User: The target is sporulation initiation phosphotransferase F from Myxococcales, possibly a single domain of it.

Target sequence: MKVLIADDEPRIAKSLARIIESYGYEPTLARDGLEAWELFAEDPQIWGLVITDIRMPKLDGVALVKRIRACGSDIRVVFISGHGEVPDVEGVAPAMFLAKPFRRAQLLDALNGI

Starting antibody Fv, each chain numbered sequentially: VH: EVQLVESGGGLVKPGGSLKLSCTASGFTFSDYNMSWVRQTPEKRLEWVAFIEYNGDHTYYPDTVKGRFTISRDNAENTLYLQMSSLKSEDTAIYYCARTKDSLFDYWGLGTTLTVSS VL: DIQMTQSPSSLSASLGGRVTITCKASQDLMNVLAWYQHKPGKGPRLLIHYANQLQPGIPSRFSGSGSGRDYSFSISNLEPEDVATYYCLQNVKTYSFGAGTKLELK

Predicted complex (target, then binder):
């Protein structure tokens, strides 16, 4: 399964990618929301999951997912939220939320709950 | 009700400078990204600047990059556009716009800049 | 840059009638397109986002459609308050507006 990971913090993005690889999935990293959108839009059908931070440069995670929903995709989404972040959930469902800091087991539970 | 009120427009000679202001009310200003968009005499709309809700990132088209600086004061609910090295093609009505999901969802009434010798 | 070609540049129609305005993009927008109304002395007003989603409070006689590079905007049951200039906007990558369409009533 191909997984798009959007996070502007390189250490977090690399850690997420390692966890995703360990479960047999194929991660692709994007450094901001606009890069993530460009990767998704190039071939929307190849993706099985999007993992995105909420706060990112150029295009935030909520705006990224709203674009994905606007083109008709119901792809599974996991938001990674920072301290005090309150996402606008209108137009993003179906979606799961995972608060930072999180443990490997919490990410697995979020993936299985989708 | 969302209100955005621009001010500071005027007549400036080429090469001059001017600072625009926009006062926001009716919403939590510090929760929203903000933009400046201008309408030329030919009635074309052009985006000119964007600033994140917290001021951490700003973006500009190449036409104004290096000459225009967007800034905000969240304690005063005010957005600014510092313009320098002004050219005749900068003549326009300048709008302050609230930005949500990369869209300009509320706009002010505009303030007019004329750059003429 | 993404170029937007909006047509017609102006049109005239009767009260109660229907008009359609089109925008063509230089590349696929994936429905990331908006429509604005602009009246003299006022700021532009967002009508439609994501090609076909009405903003809250916008009358249902306004509609949007299209996909890929080709998008349309329609007003049915034209009213005097609809006299305005209308613009499309792509916000996929930075921002590009169409040149605008001036609507007049006969």
């Amino acid at each position: 399964m191909k997984v798009l990971i959007a996070d502007d913090e390189p250490r977090i993005a690399k850690s997420l990618a390692r966890i995703i690889e360990s479960y047999g999935y194929e991660p692709t990293l994007a450094r901001d929301g606009l890069e993530a959108w460009e990767l998704f839009a190039e071939d929307p059908q190849i993706w099985g999951l999007v993992i995105t931070d909420i706060r990112m440069p150029k295009l935030d995670g909520v705006a990224l997912v709203k674009r994905i929903r606007a083109c008709g995709s119901d792809i599974r989404v996991v938001f990674i939220s920072g301290h005090g972040e309150v996402p606008d959930v209108e137009g993003v469902a179906p979606a799961m939320f995972l608060a930072k800091p999180f443990r490997r087991a919490q990410l697995l539970d979020a993936l299985n709950g989708i | 009700e969302v209100q955005l009120v621009e001010s500071g427009g005027g007549l400036v000679k080429p090469g001059g400078s001017l600072k625009l202001s926009c006062t926001a009310s009716g919403f939590t200003f510090s929760d929203y990204n903000m933009s400046w968009v201008r309408q030329t005499p030919e009635k074309r709309l052009e985006w000119v600047a964007f600033i994140e809700y917290n001021g951490d990132h700003t973006y500009y088209p190449d036409t104004v990059k290096g000459r225009f600086t967007i800034s905000r004061d969240n304690a005063e609910n005010t957005l600014y556009l510092q313009m320098s090295s002004l050219k005749s093609e900068d003549t326009a009505i300048y709008y302050c716009a609230r930005t949500k999901d990369s869209l300009f969802d509320y706009w002010g009434l505009g303030t007019t800049l004329t750059v003429s010798s | 840059d993404i170029q937007m070609t909006q047509s017609p540049s102006s049109l005239s129609a009767s009260l109660g009638g229907r008009v359609t305005i089109t925008c063509k993009a230089s590349q696929d927008l994936m429905n990331v397109l908006a429509w604005y109304q602009h009246k003299p002395g006022k700021g532009p007003r967002l009508l439609i986002h994501y090609a076909n989603q009405l903003q809250p409070g916008i009358p249902s006689r306004f509609s949007g459609s299209g996909s890929g590079r080709d998008y349309s905007f329609s007003i049915s049951n034209l009213e005097p308050e609809d006299v305005a200039t209308y613009y499309c906007l792509q916000n996929v990558k930075t921002y590009s507006f169409g040149a605008g369409t001036k609507l007049e009533l006969k």

Model: Every structure and binding outcome here is a computed prediction, not a measurement.

User: Light-chain Met30, in CDR-L1, rests against the target's Trp37 and Cys71. What does M30K do?

Model: Predicted binding is much weaker, and the model finds no reliable placement for the antibody. Lysine probably brings an unwelcome charge to a nonpolar patch that suits methionine.

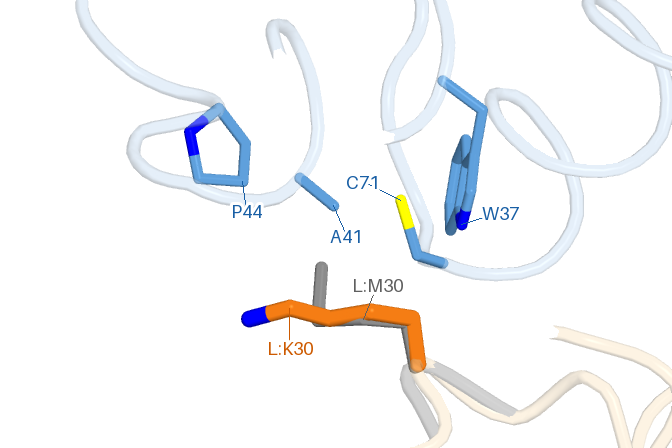
Light-chain M30K overlaid on the parent pose near target Trp37 and Cys71, with the old side chain gray, the new one orange and target residues blue. These views use one predicted model apiece and draw its polar contacts as dashes; some don't hold up in repeat predictions, and the text doesn't count them.

User: Heavy-chain Asp101, in CDR-H3, forms a salt bridge with target Lys66, while light-chain Tyr50, in CDR-L2, lies against target Lys66, Arg67 and Ala70. What about D101W + Y50I?

Model: This design is expected to be a far weaker binder, with no dependable pose. It gives up both a negative charge and a ring beside target Lys66, and either loss could matter.

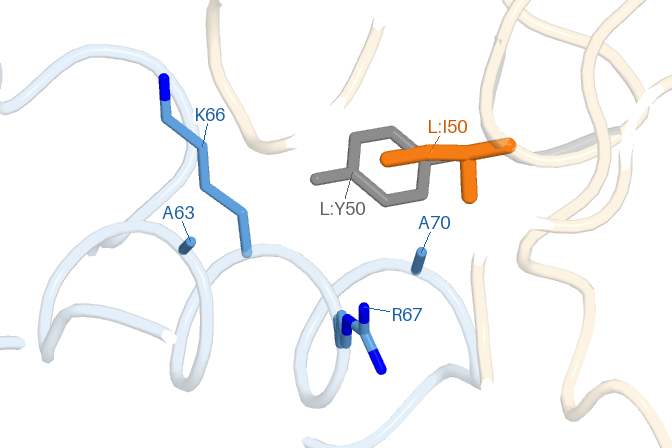
Light-chain Y50I overlaid on the parent pose near target Lys66, Arg67 and Ala70.

User: And light-chain Y50I alone, changing just the tyrosine that covers those three target residues?

Model: Predicted binding is again much weaker, and the pose is uncertain. Branched isoleucine likely cannot imitate a flat ring lying along lysine and arginine side chains. Since this replacement is harmful by itself, the previous design says little about heavy-chain D101W.

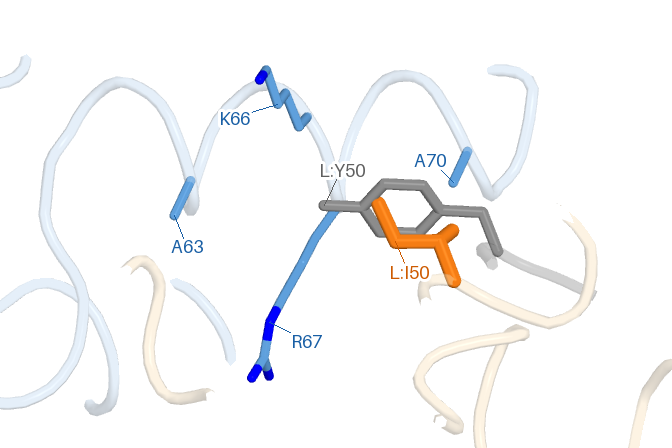
Light-chain Y50I beside target Ala63, Lys66, Arg67 and Ala70.

User: In CDR-H2, heavy-chain His57 touches target Pro57, and heavy-chain Tyr59 touches target Lys58. How does H57Y + Y59F fare?

Model: A much weaker binder is expected, and no convincing complex emerges. The larger ring at 57 or the missing hydroxyl at 59 might be responsible.

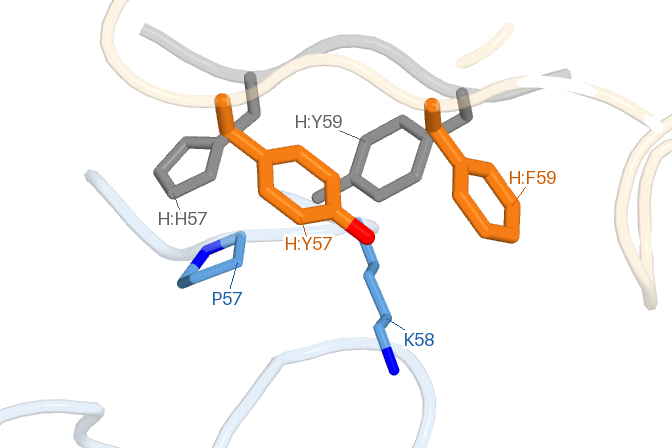
Heavy-chain H57Y + Y59F beside target Pro57 and Lys58.

User: Neither heavy-chain Thr99, in CDR-H3, nor light-chain Asn52, in CDR-L2, keeps steady contact with the target. What happens with T99I + N52K?

Model: Predicted binding is stronger, and this becomes the parent sequence. Neither new residue settles against the target, although heavy-chain Glu52 now meets target Pro57. The loops may shift subtly, but the contacts offer no clear explanation, and neither replacement can be credited alone.

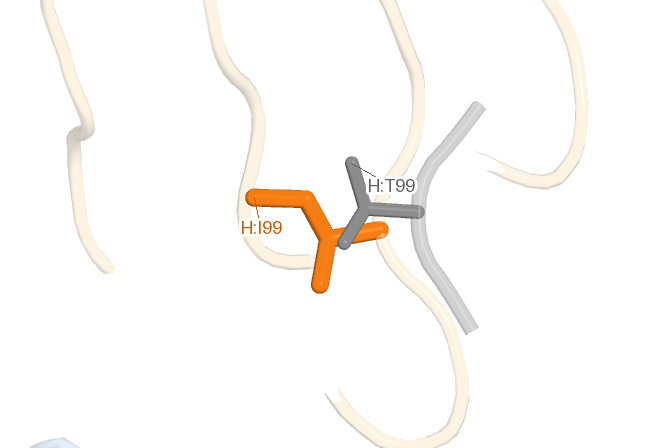
Heavy-chain T99I, with no target residue close enough to draw.

User: Heavy-chain Glu52 also hydrogen-bonds to the backbone of target Lys58, as light-chain Asn31 does to that of target Ala70. What follows from heavy-chain E52D + light-chain N31D?

Model: Predicted binding becomes much weaker, without a trustworthy pose. Aspartate may be too short at 52, and at 31 it lacks asparagine's ability to donate a side-chain hydrogen bond. Either could explain the result.

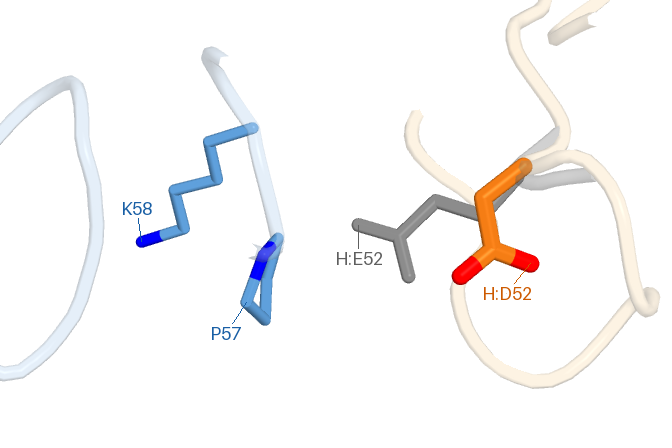
Heavy-chain E52D overlaid on the parent pose near target Pro57 and Lys58.

User: Heavy-chain Ser102, in CDR-H3, hydrogen-bonds to target Arg67. What does S102D do?

Model: The design is expected to be a much stronger binder and becomes the new parent sequence. Asp102 forms a salt bridge with target Arg67 and nestles against target Leu59, while heavy-chain Glu52 loses its contact with target Pro57. The gain likely comes from giving the arginine an oppositely charged partner.

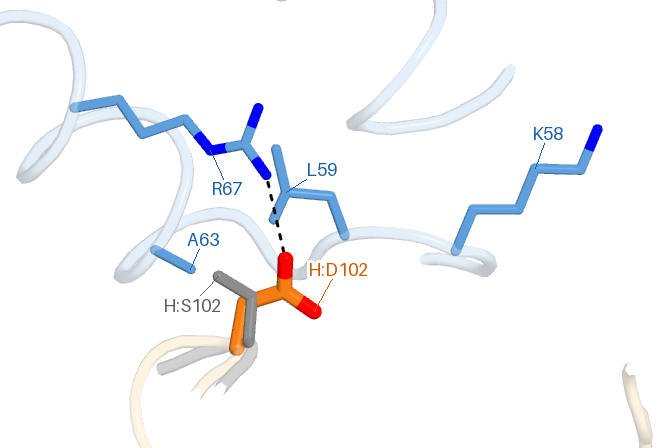
Heavy-chain S102D among target Lys58, Leu59, Ala63 and Arg67.

User: Heavy-chain Tyr53, in CDR-H2, leans on target Arg55, and heavy-chain Asp102 pairs with target Arg67. How about Y53M + D102N?

Model: Predicted binding is far weaker, and the antibody's position is unresolved. Asparagine keeps aspartate's shape but cannot form a salt bridge, a plausible cause, though losing the tyrosine ring may contribute.

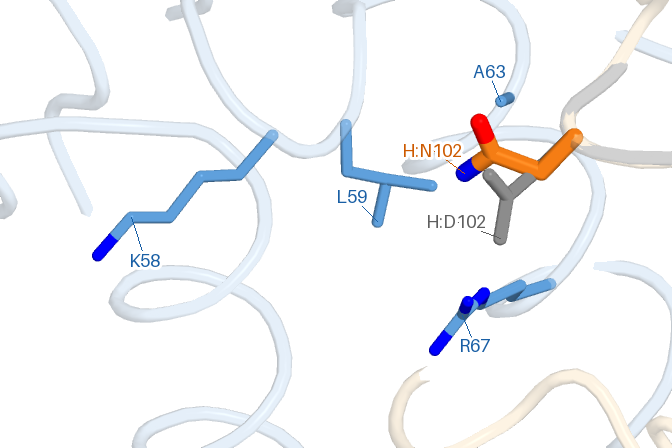
Heavy-chain D102N overlaid on the parent pose near target Leu59 and Arg67.

User: Heavy-chain Tyr59 contacts target Lys58, and light-chain Met30 now touches target Trp37, Ala41 and Cys71. What about Y59E + M30R?

Model: This is expected to be a much weaker binder. Glu59 makes no lasting contact, despite the opposite charge on target Lys58. Arg30 keeps target Trp37 and Ala41, hydrogen-bonds to the latter's backbone and reaches target Pro44, but leaves target Cys71. The new contacts apparently do not make up for what the pair gives away.

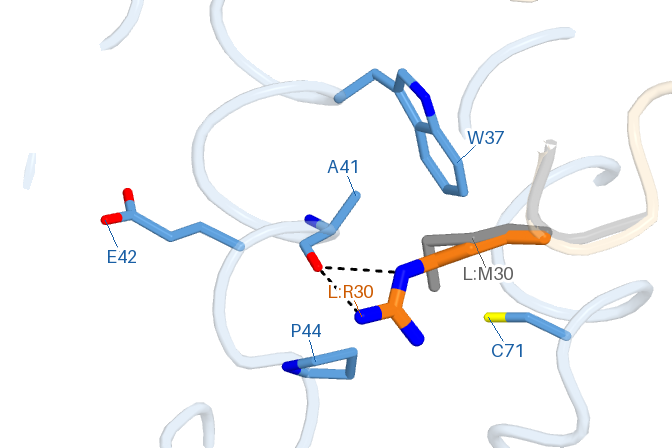
Light-chain M30R near target Trp37, Ala41, Pro44 and Cys71.

User: What of heavy-chain Y53S + D101E, changing the ring against target Arg55 and the salt-bridge partner of target Lys66?

Model: Predicted binding is much weaker. Glu101 preserves the salt bridge, whereas Ser53 has no steady hold on the target. That points toward the lost ring, although glutamate's extra length could also cost something.

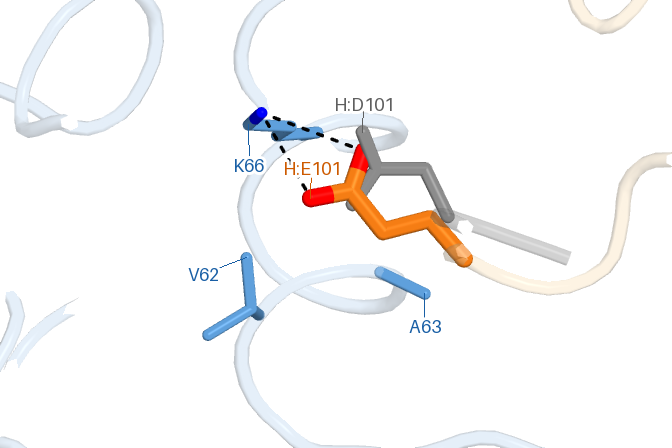
Heavy-chain D101E near target Val62, Ala63 and Lys66.

User: Heavy-chain Asp102 touches target Leu59 and Arg67. How does D102G do?

Model: Expect a far weaker binder. Glycine only grazes target Ala63, and the salt bridge disappears, though heavy-chain Glu52 regains target Pro57. This single replacement supports the idea that the aspartate side chain anchors the interface; added loop flexibility may hurt too.

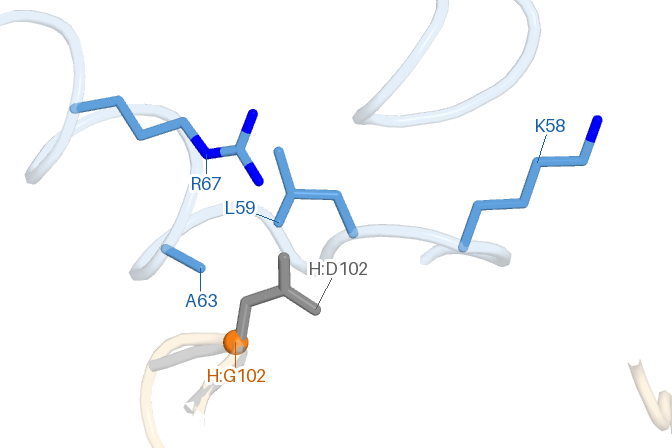
Heavy-chain D102G among target Lys58, Leu59, Ala63 and Arg67.

User: And heavy-chain D101Q, at the aspartate paired with target Lys66?

Model: Predicted binding is weaker. Gln101 touches more of the target, lying against Val62, Ala63 and Lys66 and hydrogen-bonding to Lys66 and Asp88. These neutral contacts seem to be worth less than the salt bridge they replace.

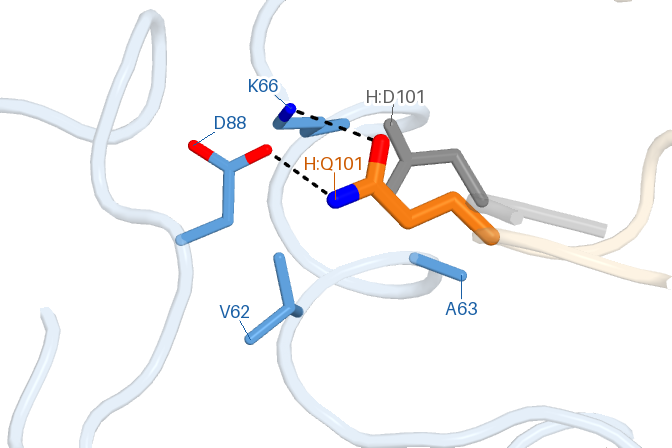
Heavy-chain D101Q with target Val62, Ala63, Lys66 and Asp88.

User: What does heavy-chain H57I + Y59E do, at the histidine against target Pro57 and the tyrosine against target Lys58?

Model: The result is a much weaker predicted binder. Ile57 still touches the proline, but Glu59 again fails to engage. The tyrosine's broad face may suit the lysine better than a charge does, though position 59 is never changed alone.

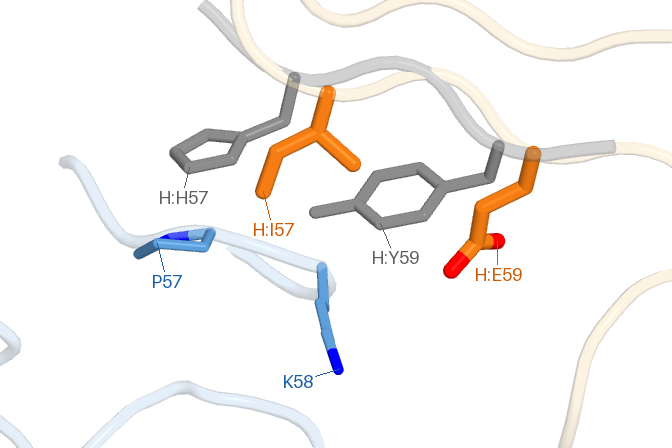
Heavy-chain H57I + Y59E beside target Pro57 and Lys58.

User: Light-chain Tyr50 spans target Lys66, Arg67 and Ala70. What happens with Y50H?

Model: Predicted binding is essentially unchanged, and the parent sequence keeps tyrosine. His50 holds on to target Lys66 and Ala70 but no longer reaches Arg67. Set beside isoleucine, this suggests that a flat aromatic ring matters more than its exact size.

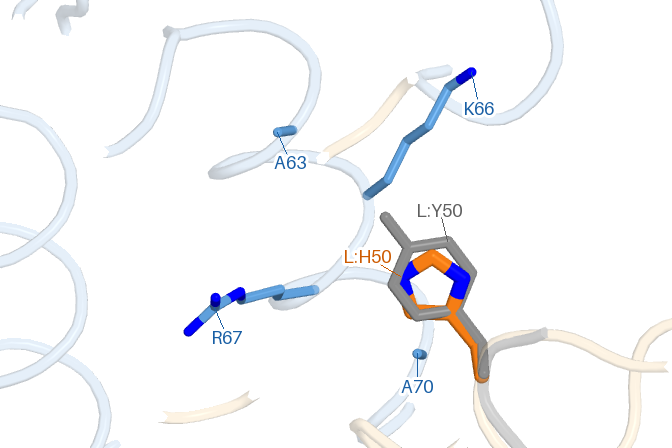
Light-chain Y50H beside target Ala63, Lys66, Arg67 and Ala70.

User: Heavy-chain Asp102 bridges to target Arg67, and light-chain Met30 sits against target Trp37, Ala41 and Cys71. What about D102N + M30K?

Model: Predicted binding is far weaker, with no credible pose. Light-chain M30K is already damaging in the starting design, so the cost of neutralizing heavy-chain Asp102 cannot be separated out.

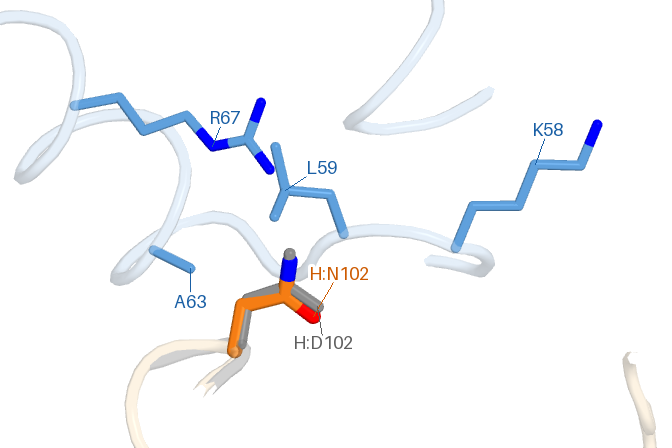
Heavy-chain D102N overlaid on the parent pose near target Lys58, Leu59, Ala63 and Arg67.

User: Which design comes out best overall?

Model: The one carrying heavy-chain T99I + S102D and light-chain N52K. It is expected to be a much stronger binder than the starting design, and its modelled interface is moderately confident.

Final sequence: VH: EVQLVESGGGLVKPGGSLKLSCTASGFTFSDYNMSWVRQTPEKRLEWVAFIEYNGDHTYYPDTVKGRFTISRDNAENTLYLQMSSLKSEDTAIYYCARIKDDLFDYWGLGTTLTVSS VL: DIQMTQSPSSLSASLGGRVTITCKASQDLMNVLAWYQHKPGKGPRLLIHYAKQLQPGIPSRFSGSGSGRDYSFSISNLEPEDVATYYCLQNVKTYSFGAGTKLELK

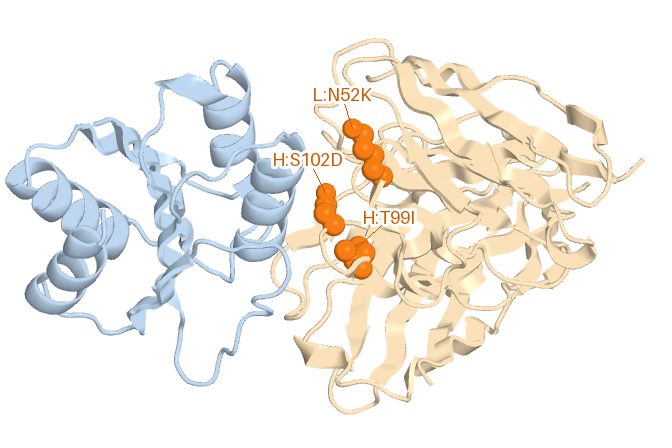
The final complex, with the target pale blue, the antibody pale orange and side chains that differ from the start as orange spheres.

User: What does this target want from a binder?

Model: The predictions favor short acidic side chains facing two neighboring positive charges on a target helix: heavy-chain Asp101 for target Lys66 and, most clearly, heavy-chain Asp102 for target Arg67. They also favor an aromatic ring at light-chain 50, either tyrosine or histidine, and uncharged methionine at light-chain 30 against target Trp37 and Cys71.

More tentatively, since the evidence comes from paired replacements, they favor heavy-chain Tyr53, His57 and Tyr59 along the target loop bearing Arg55, Pro57 and Lys58, and the backbone hydrogen bonds made by heavy-chain Glu52 and light-chain Asn31. Heavy-chain Ile99 and light-chain Lys52 appear helpful together, for unclear reasons.

They disfavor removing either CDR-H3 aspartate's charge, lysine at light-chain 30, isoleucine at light-chain 50 and, probably, glutamate at heavy-chain 59. Extra contacts alone do not ensure stronger predicted binding when they come at the price of a salt bridge.